Fitting a minibinder to a helix-turn-helix domain

The site on this helix-turn-helix domain protein poses a mixed chemical problem. Its helices expose aliphatic and aromatic side chains, which favor burial, close beside charged groups, which need water or a polar partner. A binder has to accommodate both. All structures and outcomes here come from computational prediction, and none has been measured at the bench.

Target sequence: MPTPKKRRQPPIQTLPDWVLGRSDLTYSSRILLYFVLYNVNLRRRVTLTRLQDASGLAYETLRRALKALKLAGIINQELLGKTRYDGYAYVLNTECLKELGAPHVDSFFRGYKNV

Starting minibinder: MSEMRRLMIKYMKLMDRFDGLIDGAERAEREGDEEDIRYYRREMRKTRKQMDKVLRELDEVEKREQ

Predicted complex (target, then binder):
């Protein structure tokens, strides 16, 4: 079966499926990364407040998961205003995702350039 | 499909639903639509209960794998 099939079959069906398979990350980190991916794909800002409200995770679990994603280089924070008291938005490092072997990164974020 | 993966997918769908309910509730509050406010708050409570159950299952599966 070395010949390509008539239709292409990706090794992972979607970028979110790749995230779910990251056993090096806790389930909380994977869930949060999925949420960030989905919202960035929709061109929506992902704030800490929104993550707390939508995720259902205890604050310390949320904090640790976000820290792990930041240390891995997968996400970054950007200030929403002039000071840290104005809050943060989370953004993806799509080049980091590609370096980690994530499939279909460019097509998932079609036209998205400021990640 | 592993149990952890199945539960994470279930949780993600609930999160997506809950996120949409937040948007609906915010819109209803801006418009002063009391009937919609009650609807979204009720749906948010129901969804959060489902999320809490799945979180407990996720924690249990994680402990078994340690």
């Amino acid at each position: 079966m070395p010949t390509p099939k008539k239709r292409r079959q990706p090794p992972i069906q979607t970028l979110p499926d790749w995230v779910l398979g990251r056993s090096d990350l806790t389930y909380s980190s994977r869930i949060l990364l999925y949420f960030v991916l989905y919202n960035v794909n929709l061109r929506r800002r992902v704030t800490l407040t929104r993550l707390q409200d939508a995720s259902g995770l205890a604050y310390e679990t949320l904090r640790r998961a976000l820290k792990a994603l930041k240390l891995a280089g997968i996400i970054n924070q950007e200030l929403l205003g002039k000071t840290r008291y104005d809050g943060y938005a989370y953004v993806l490092n799509t080049e980091c995702l590609k370096e980690l072997g994530a499939p279909h990164v460019d097509s998932f974020f079609r036209g998205y350039k400021n990640v | 499909m592993s149990e952890m993966r199945r539960l994470m997918i279930k949780y993600m769908k609930l999160m997506d639903r809950f996120d949409g309910l937040i948007d609906g509730a915010e819109r209803a509050e801006r418009e002063g639509d009391e009937e919609d406010i009650r609807y979204y708050r009720r749906e948010m409570r129901k969804t959060r209960k489902q999320m809490d159950k799945v979180l407990r299952e996720l924690d249990e599966v994680e402990k078994r794998e340690q």

The binder's first helix runs along the target from Asp17 and Leu20, past Ile31 and Phe35, to Arg44 and Arg50. Its second helix meets the target's Tyr27, Asp53 and Leu57. Each step makes one mutation in the reference, the best design so far.

What happens when M12F puts an aromatic ring in the binder's first helix? The mutant is a better predicted binder and becomes the reference. Phe12 lies against the same target residues as the methionine, Leu20, Ile31 and Tyr34, while the binder's Met15 adds contact with the target's Tyr34 and Ala54. A broad, rigid ring probably fills this hydrophobic patch better than a flexible chain.

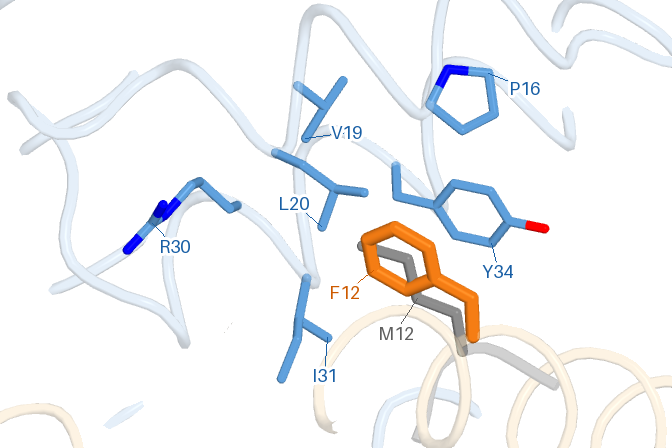
M12F is shown near the target's Leu20, Ile31 and Tyr34, with the old side chain gray, the new one orange and target residues blue. Here and below, any dashes link polar atoms that lie close in one sampled model; the text counts only contacts that most of the models share.

How does D59S, in the second helix, compare? It is predicted to be harmless but no improvement, so the reference stays. Asp59 rests against the target's Tyr27, which the shorter serine only grazes. The binder's Glu62 also loses its hydrogen bond to that tyrosine's backbone, so both contacts appear dispensable here.

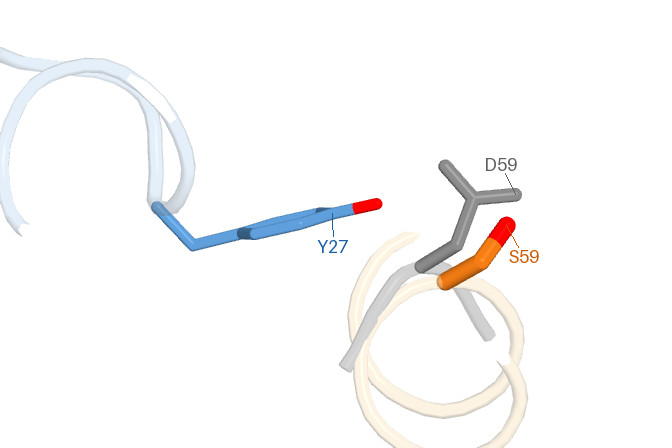
D59S is shown beside the target's Tyr27.

What does M15T do in the first helix? It is predicted to weaken binding. Met15 reaches the target's Ile31, Tyr34, Phe35, Ala54 and Ser55, whereas threonine merely brushes the last two. The short, partly polar side chain probably leaves this largely hydrophobic pocket underfilled.

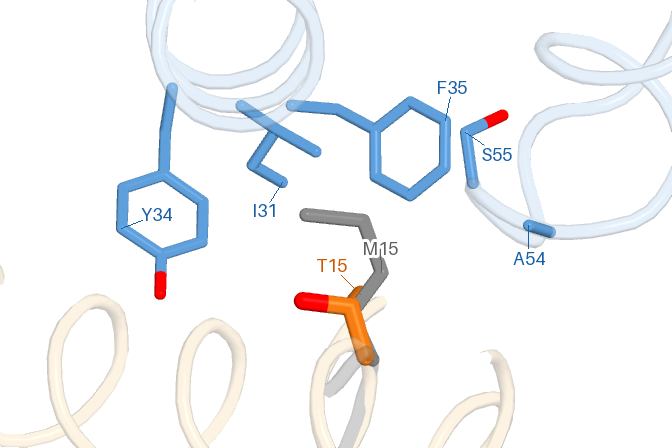
M15T is shown among the target's Ile31, Tyr34, Phe35, Ala54 and Ser55.

And M15E, with a longer, charged side chain? It comes out far behind in the prediction. Glutamate reaches the target's Phe35 and Ser55 but loses Ile31, Tyr34 and Ala54. Taking a carboxylate out of water with no salt bridge in return is a likely source of the penalty.

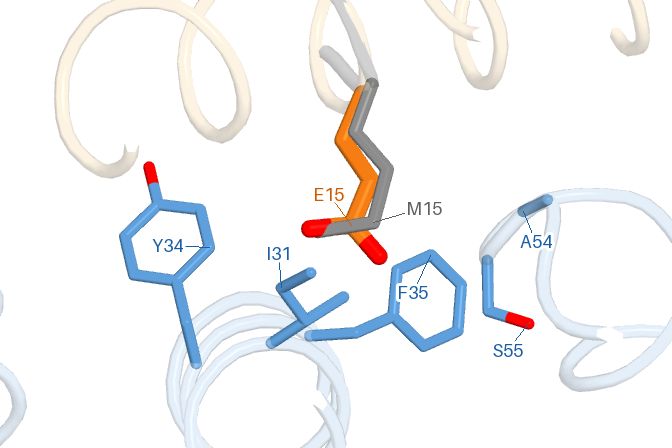
M15E is shown with the target's Ile31, Tyr34, Phe35, Ala54 and Ser55.

What follows from F18P, further along the first helix? The result is a much poorer predicted binder. Phe18 leans on the target's Asp53, while proline touches Ala54 instead, and the binder's Met15 loses the target's Ala54 and Ser55. Proline cannot donate a backbone hydrogen bond, so it may distort the helix as well as removing the ring.

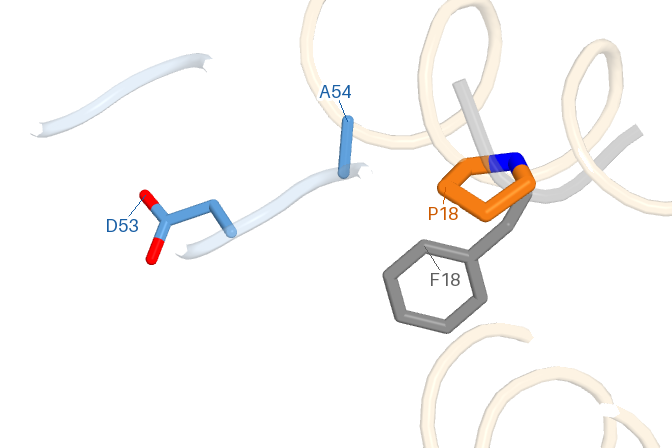
F18P is shown next to the target's Asp53 and Ala54.

How does the charge reversal R27E, in the first helix, fare? It outperforms the reference in silico and is carried forward alongside M12F. Neither arginine nor glutamate here holds a steady contact with the target. Elsewhere, the binder's Asp16 and Asp19 settle against the target's Tyr38, with Asp19 forming a hydrogen bond to it, while Asp16 and Met15 leave the target's Tyr34. The effect seems indirect, perhaps because a more negative binder suits this positively charged target.

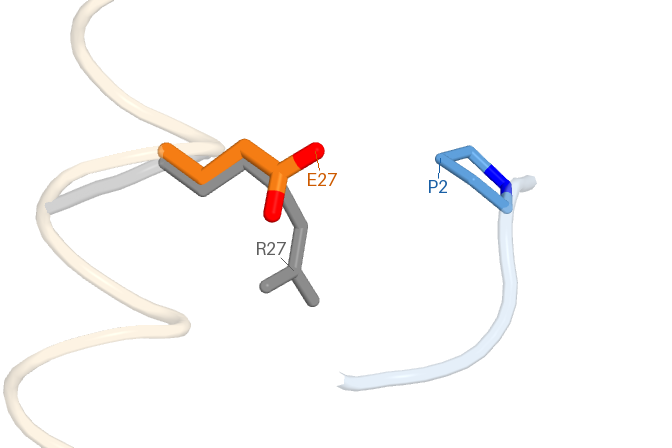
R27E is shown with the target's Pro2.

What does M15I do to this new reference? The two come out level in the prediction, and methionine is kept. Met15 now touches the target's Ile31, Phe35 and Ser55, and isoleucine exchanges Ile31 for Tyr34. A nonpolar side chain of similar volume apparently serves equally well, even a branched one.

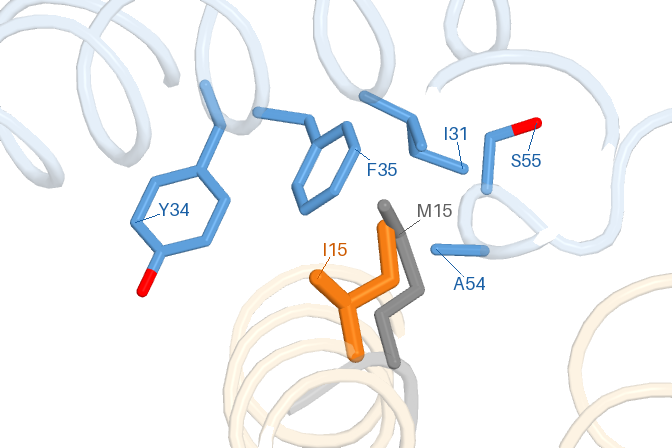
M15I is shown among the target's Ile31, Tyr34, Phe35, Ala54 and Ser55.

What about the same substitution earlier in the helix, M8I? It is predicted to weaken binding sharply. Isoleucine keeps methionine's target partners, Leu20, Tyr27 and Arg30, and adds Ile31, but the binder's Phe12 loses the target's Leu20 and Ile31. Branching close to the backbone may crowd the ring out of place, so an added contact need not be a gain.

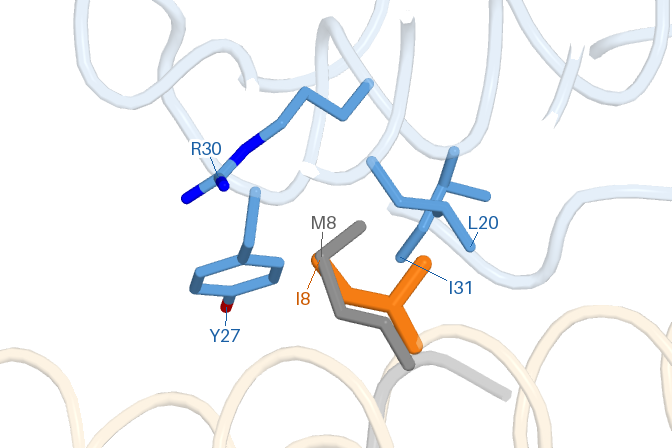
M8I is shown with the target's Leu20, Tyr27, Arg30 and Ile31.

What is the effect of D19A, which trims a first-helix side chain to a methyl group? The mutant underperforms badly in silico. Asp19 forms salt bridges with the target's Arg44 and Arg50, hydrogen bonds to Tyr38 and, through the backbone, to Arg50, and lies against Phe35. Alanine holds no steady contact at all, which suggests that the carboxylate anchors this polar cluster.

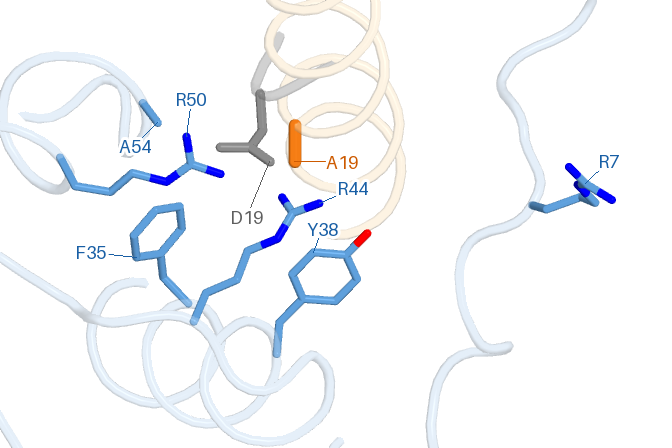
D19A is shown with the target's Phe35, Tyr38, Arg44 and Arg50.

How does a similar trim, M8A, turn out? It is predicted to be very harmful. Met8 spans the target's Leu20, Tyr27 and Arg30, and with alanine the binder cannot be placed reliably, so no new contacts can be read. Taken with M8I, this suggests that the position needs both methionine's reach and its unbranched shape.

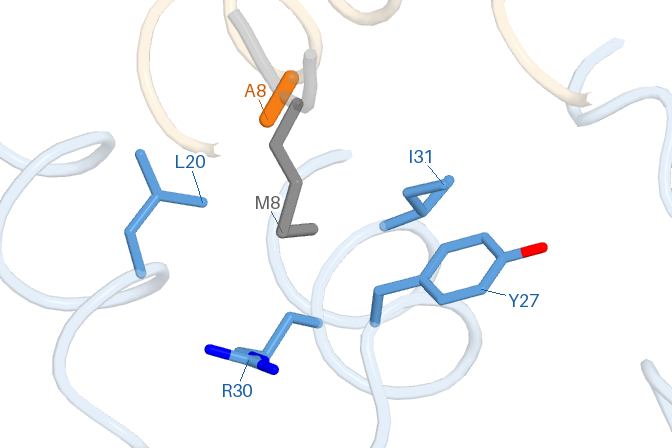
M8A is shown with the target's Leu20, Tyr27, Arg30 and Ile31.

What does M4V change at the start of the first helix? It gives a poorer predicted binder. Met4 only skims the target's Tyr27 and Arg30, and valine skims Arg30 alone. Such light contacts hardly explain the result, though valine's low preference for helices may contribute.

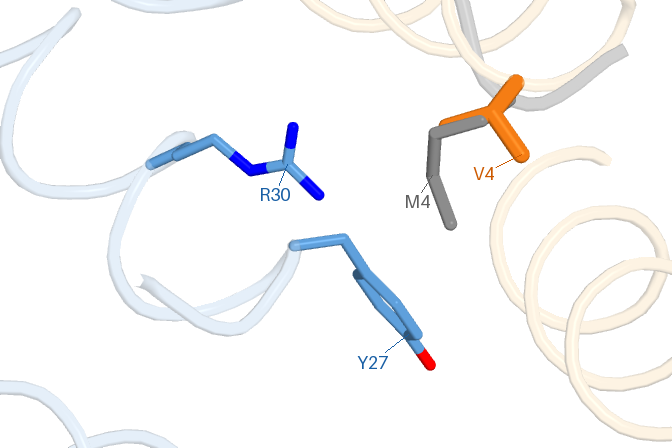
M4V is shown near the target's Tyr27 and Arg30.

How does E62H perform late in the second helix? It comes out behind in the prediction. Glu62 touches the target's Thr26 and Tyr27 and hydrogen bonds to the Tyr27 backbone, whereas histidine keeps only the packing against Tyr27. Further away, the binder's Asp19 loses the target's Tyr38. The ring seems a poor substitute for a flexible carboxylate.

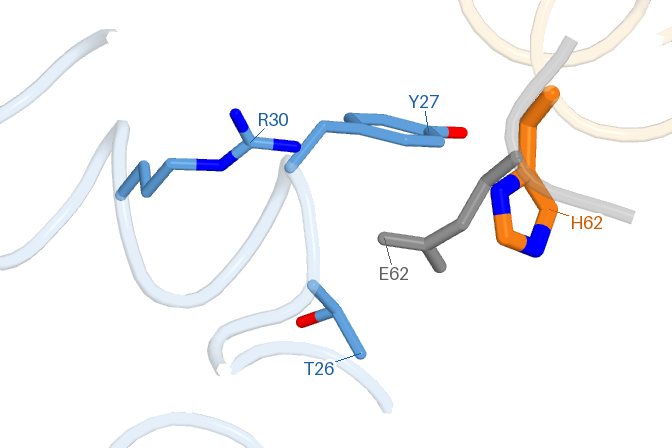
E62H is shown with the target's Thr26, Tyr27 and Arg30.

What if that position takes a small amide, through E62N? This is also predicted to weaken binding. Asparagine stays against the target's Tyr27 but loses Thr26 and the backbone hydrogen bond. Polarity alone seems insufficient, and glutamate's length or charge probably matters.

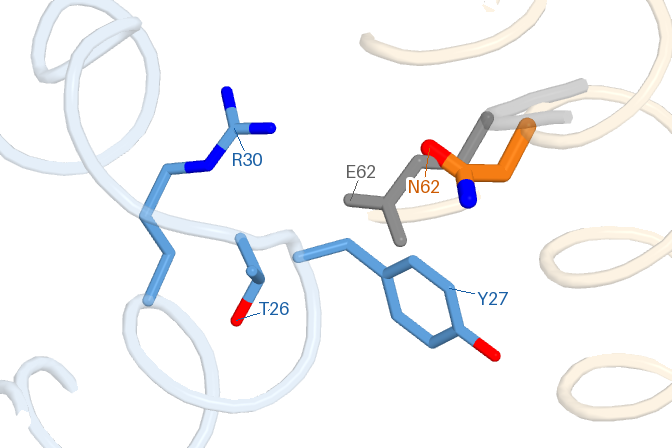
E62N is shown beside the target's Thr26, Tyr27 and Arg30.

Where does L58K, a helical turn earlier, leave the design? It falls far behind in the prediction. Lysine contacts the target's Tyr27 just as leucine does, although the binder's Asp19 again parts from the target's Tyr38. The local contacts do not explain the drop, but a positive charge may be costly where leucine offers a nonpolar surface.

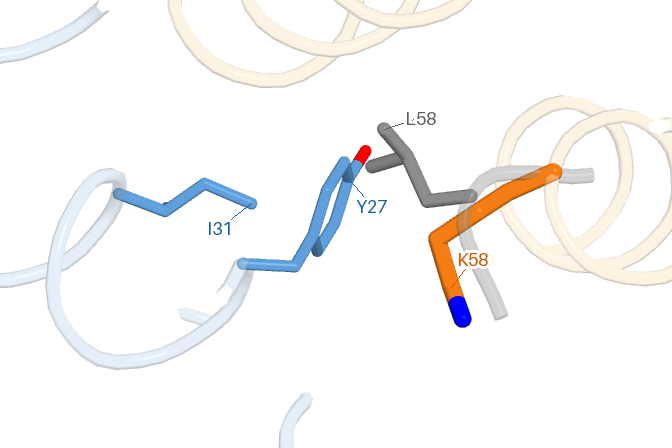
L58K is shown with the target's Tyr27 and Ile31.

What comes of R48Q, in the second helix? The mutant underperforms in silico. Arg48 donates a hydrogen bond to the backbone of the target's Asp53, while glutamine only brushes Gly56. Arginine's reach and charge plausibly suit that carbonyl, though M15I loses the same bond at no predicted cost.

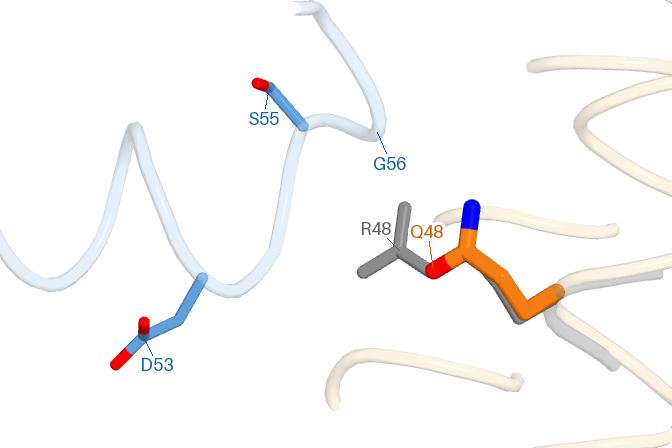
R48Q is shown near the target's Asp53, Ser55 and Gly56.

How does a hydrophobic replacement, E62L, compare? It is a far poorer predicted binder. Like histidine and asparagine, leucine keeps the target's Tyr27 while losing Thr26 and the backbone hydrogen bond, and the binder's Asp19 loses the target's Tyr38. Its larger penalty may reflect a side chain with no polar group at all. That backbone bond cannot be the whole story, since D59S and M15I lose it too.

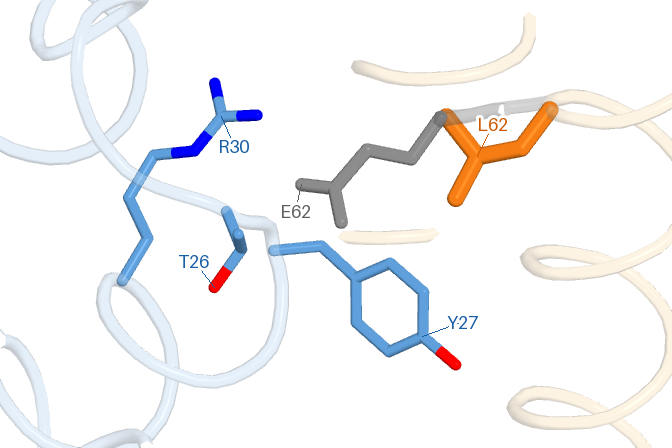
E62L is shown with the target's Thr26, Tyr27 and Arg30.

What does D16F do by adding a ring to the first helix? It is predicted to weaken binding greatly. Asp16 sits against the target's Tyr38, but phenylalanine finds no lasting partner, and the binder's Asp19 loses Tyr38 as well. The bulky ring may disturb this polar edge without being buried.

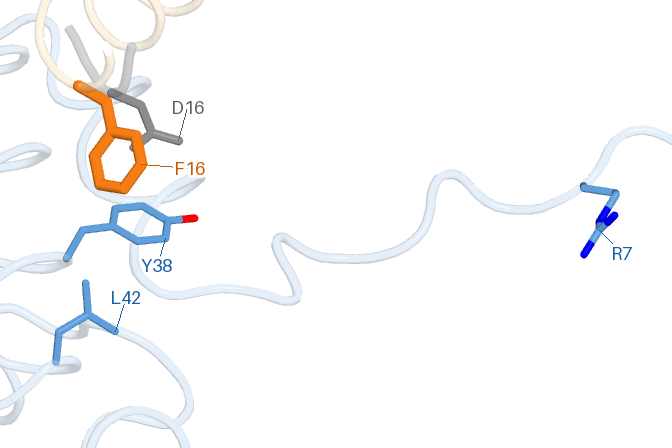
D16F is shown with the target's Arg7, Tyr38 and Leu42.

What happens with M15V, one carbon short of isoleucine? It underperforms by a wide margin in silico. Valine touches the target's Tyr34 and Phe35 but loses Ile31 and Ser55, the binder shifts, and its Asp19 loses the target's Phe35 and the backbone hydrogen bond to Arg50. As with threonine, too little bulk is the likely problem, since the equally branched isoleucine is tolerated.

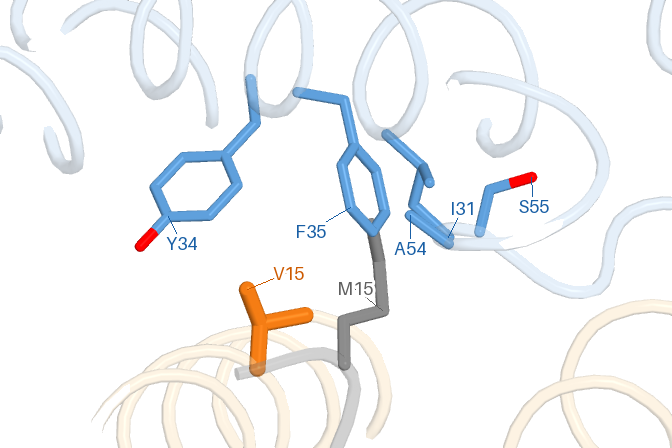
M15V is shown among the target's Ile31, Tyr34, Phe35, Ala54 and Ser55.

How does M51F fare in the second helix? It is predicted to be strongly harmful. Met51 lightly touches the target's Ala54, Ser55 and Gly56, and phenylalanine grazes only Ala54. Meanwhile the binder's Met15 loses the target's Ile31 and Ser55, and its Asp19 loses the target's Phe35. The rigid ring may disrupt how the binder's two helices sit together.

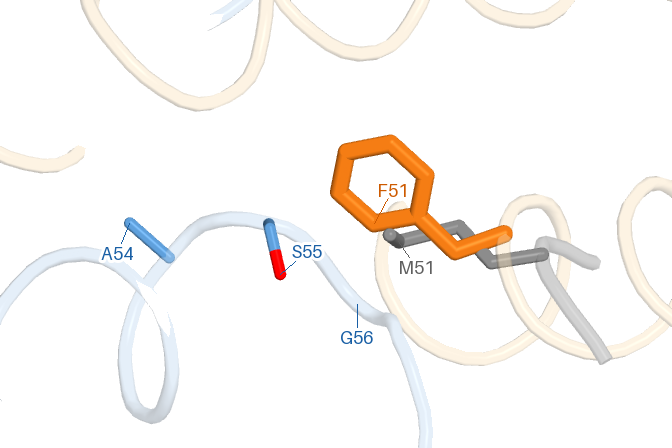
M51F is shown near the target's Ala54, Ser55 and Gly56.

The best design overall carries M12F and R27E. It is a far better predicted binder than the start, and its interface is modelled with confidence.

Final minibinder: MSEMRRLMIKYFKLMDRFDGLIDGAEEAEREGDEEDIRYYRREMRKTRKQMDKVLRELDEVEKREQ

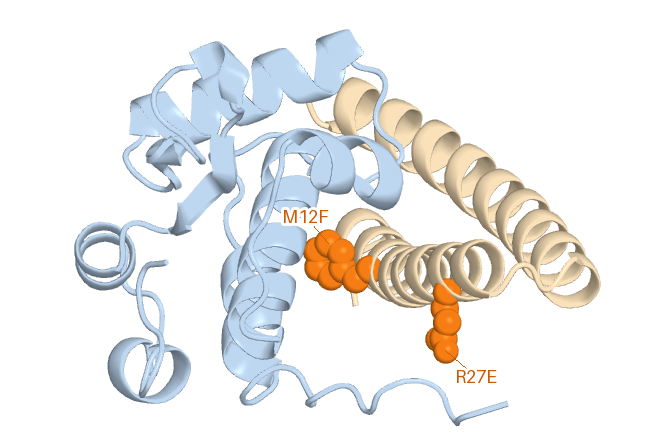
The whole final complex is shown with the target pale blue, the binder pale orange and the side chains that differ from the start as orange spheres.

For this target, the predictions favor a hydrophobic stripe on the binder's first helix: unbranched methionine at 8, phenylalanine at 12, and methionine or isoleucine at 15, together covering the target's Leu20, Tyr27, Ile31, Tyr34 and Phe35. Beside it they favor acidic residues, above all the binder's Asp19 facing the target's Arg44, Arg50 and Tyr38, with the binder's Asp16 nearby and Glu27 outside the direct interface. On the second helix they favor Leu58 and Glu62 against the target's Tyr27, and Arg48 reaching the backbone of the target's Asp53, while binder position 59 tolerates serine.

The predictions disfavor short side chains at binder positions 8 and 15, isoleucine at 8, valine at 4, glutamate at 15, lysine at 58 and proline at 18. They also disfavor removing the carboxylate at 19 or 62, and adding aromatic bulk at 16 or 51, where a ring finds little to rest against.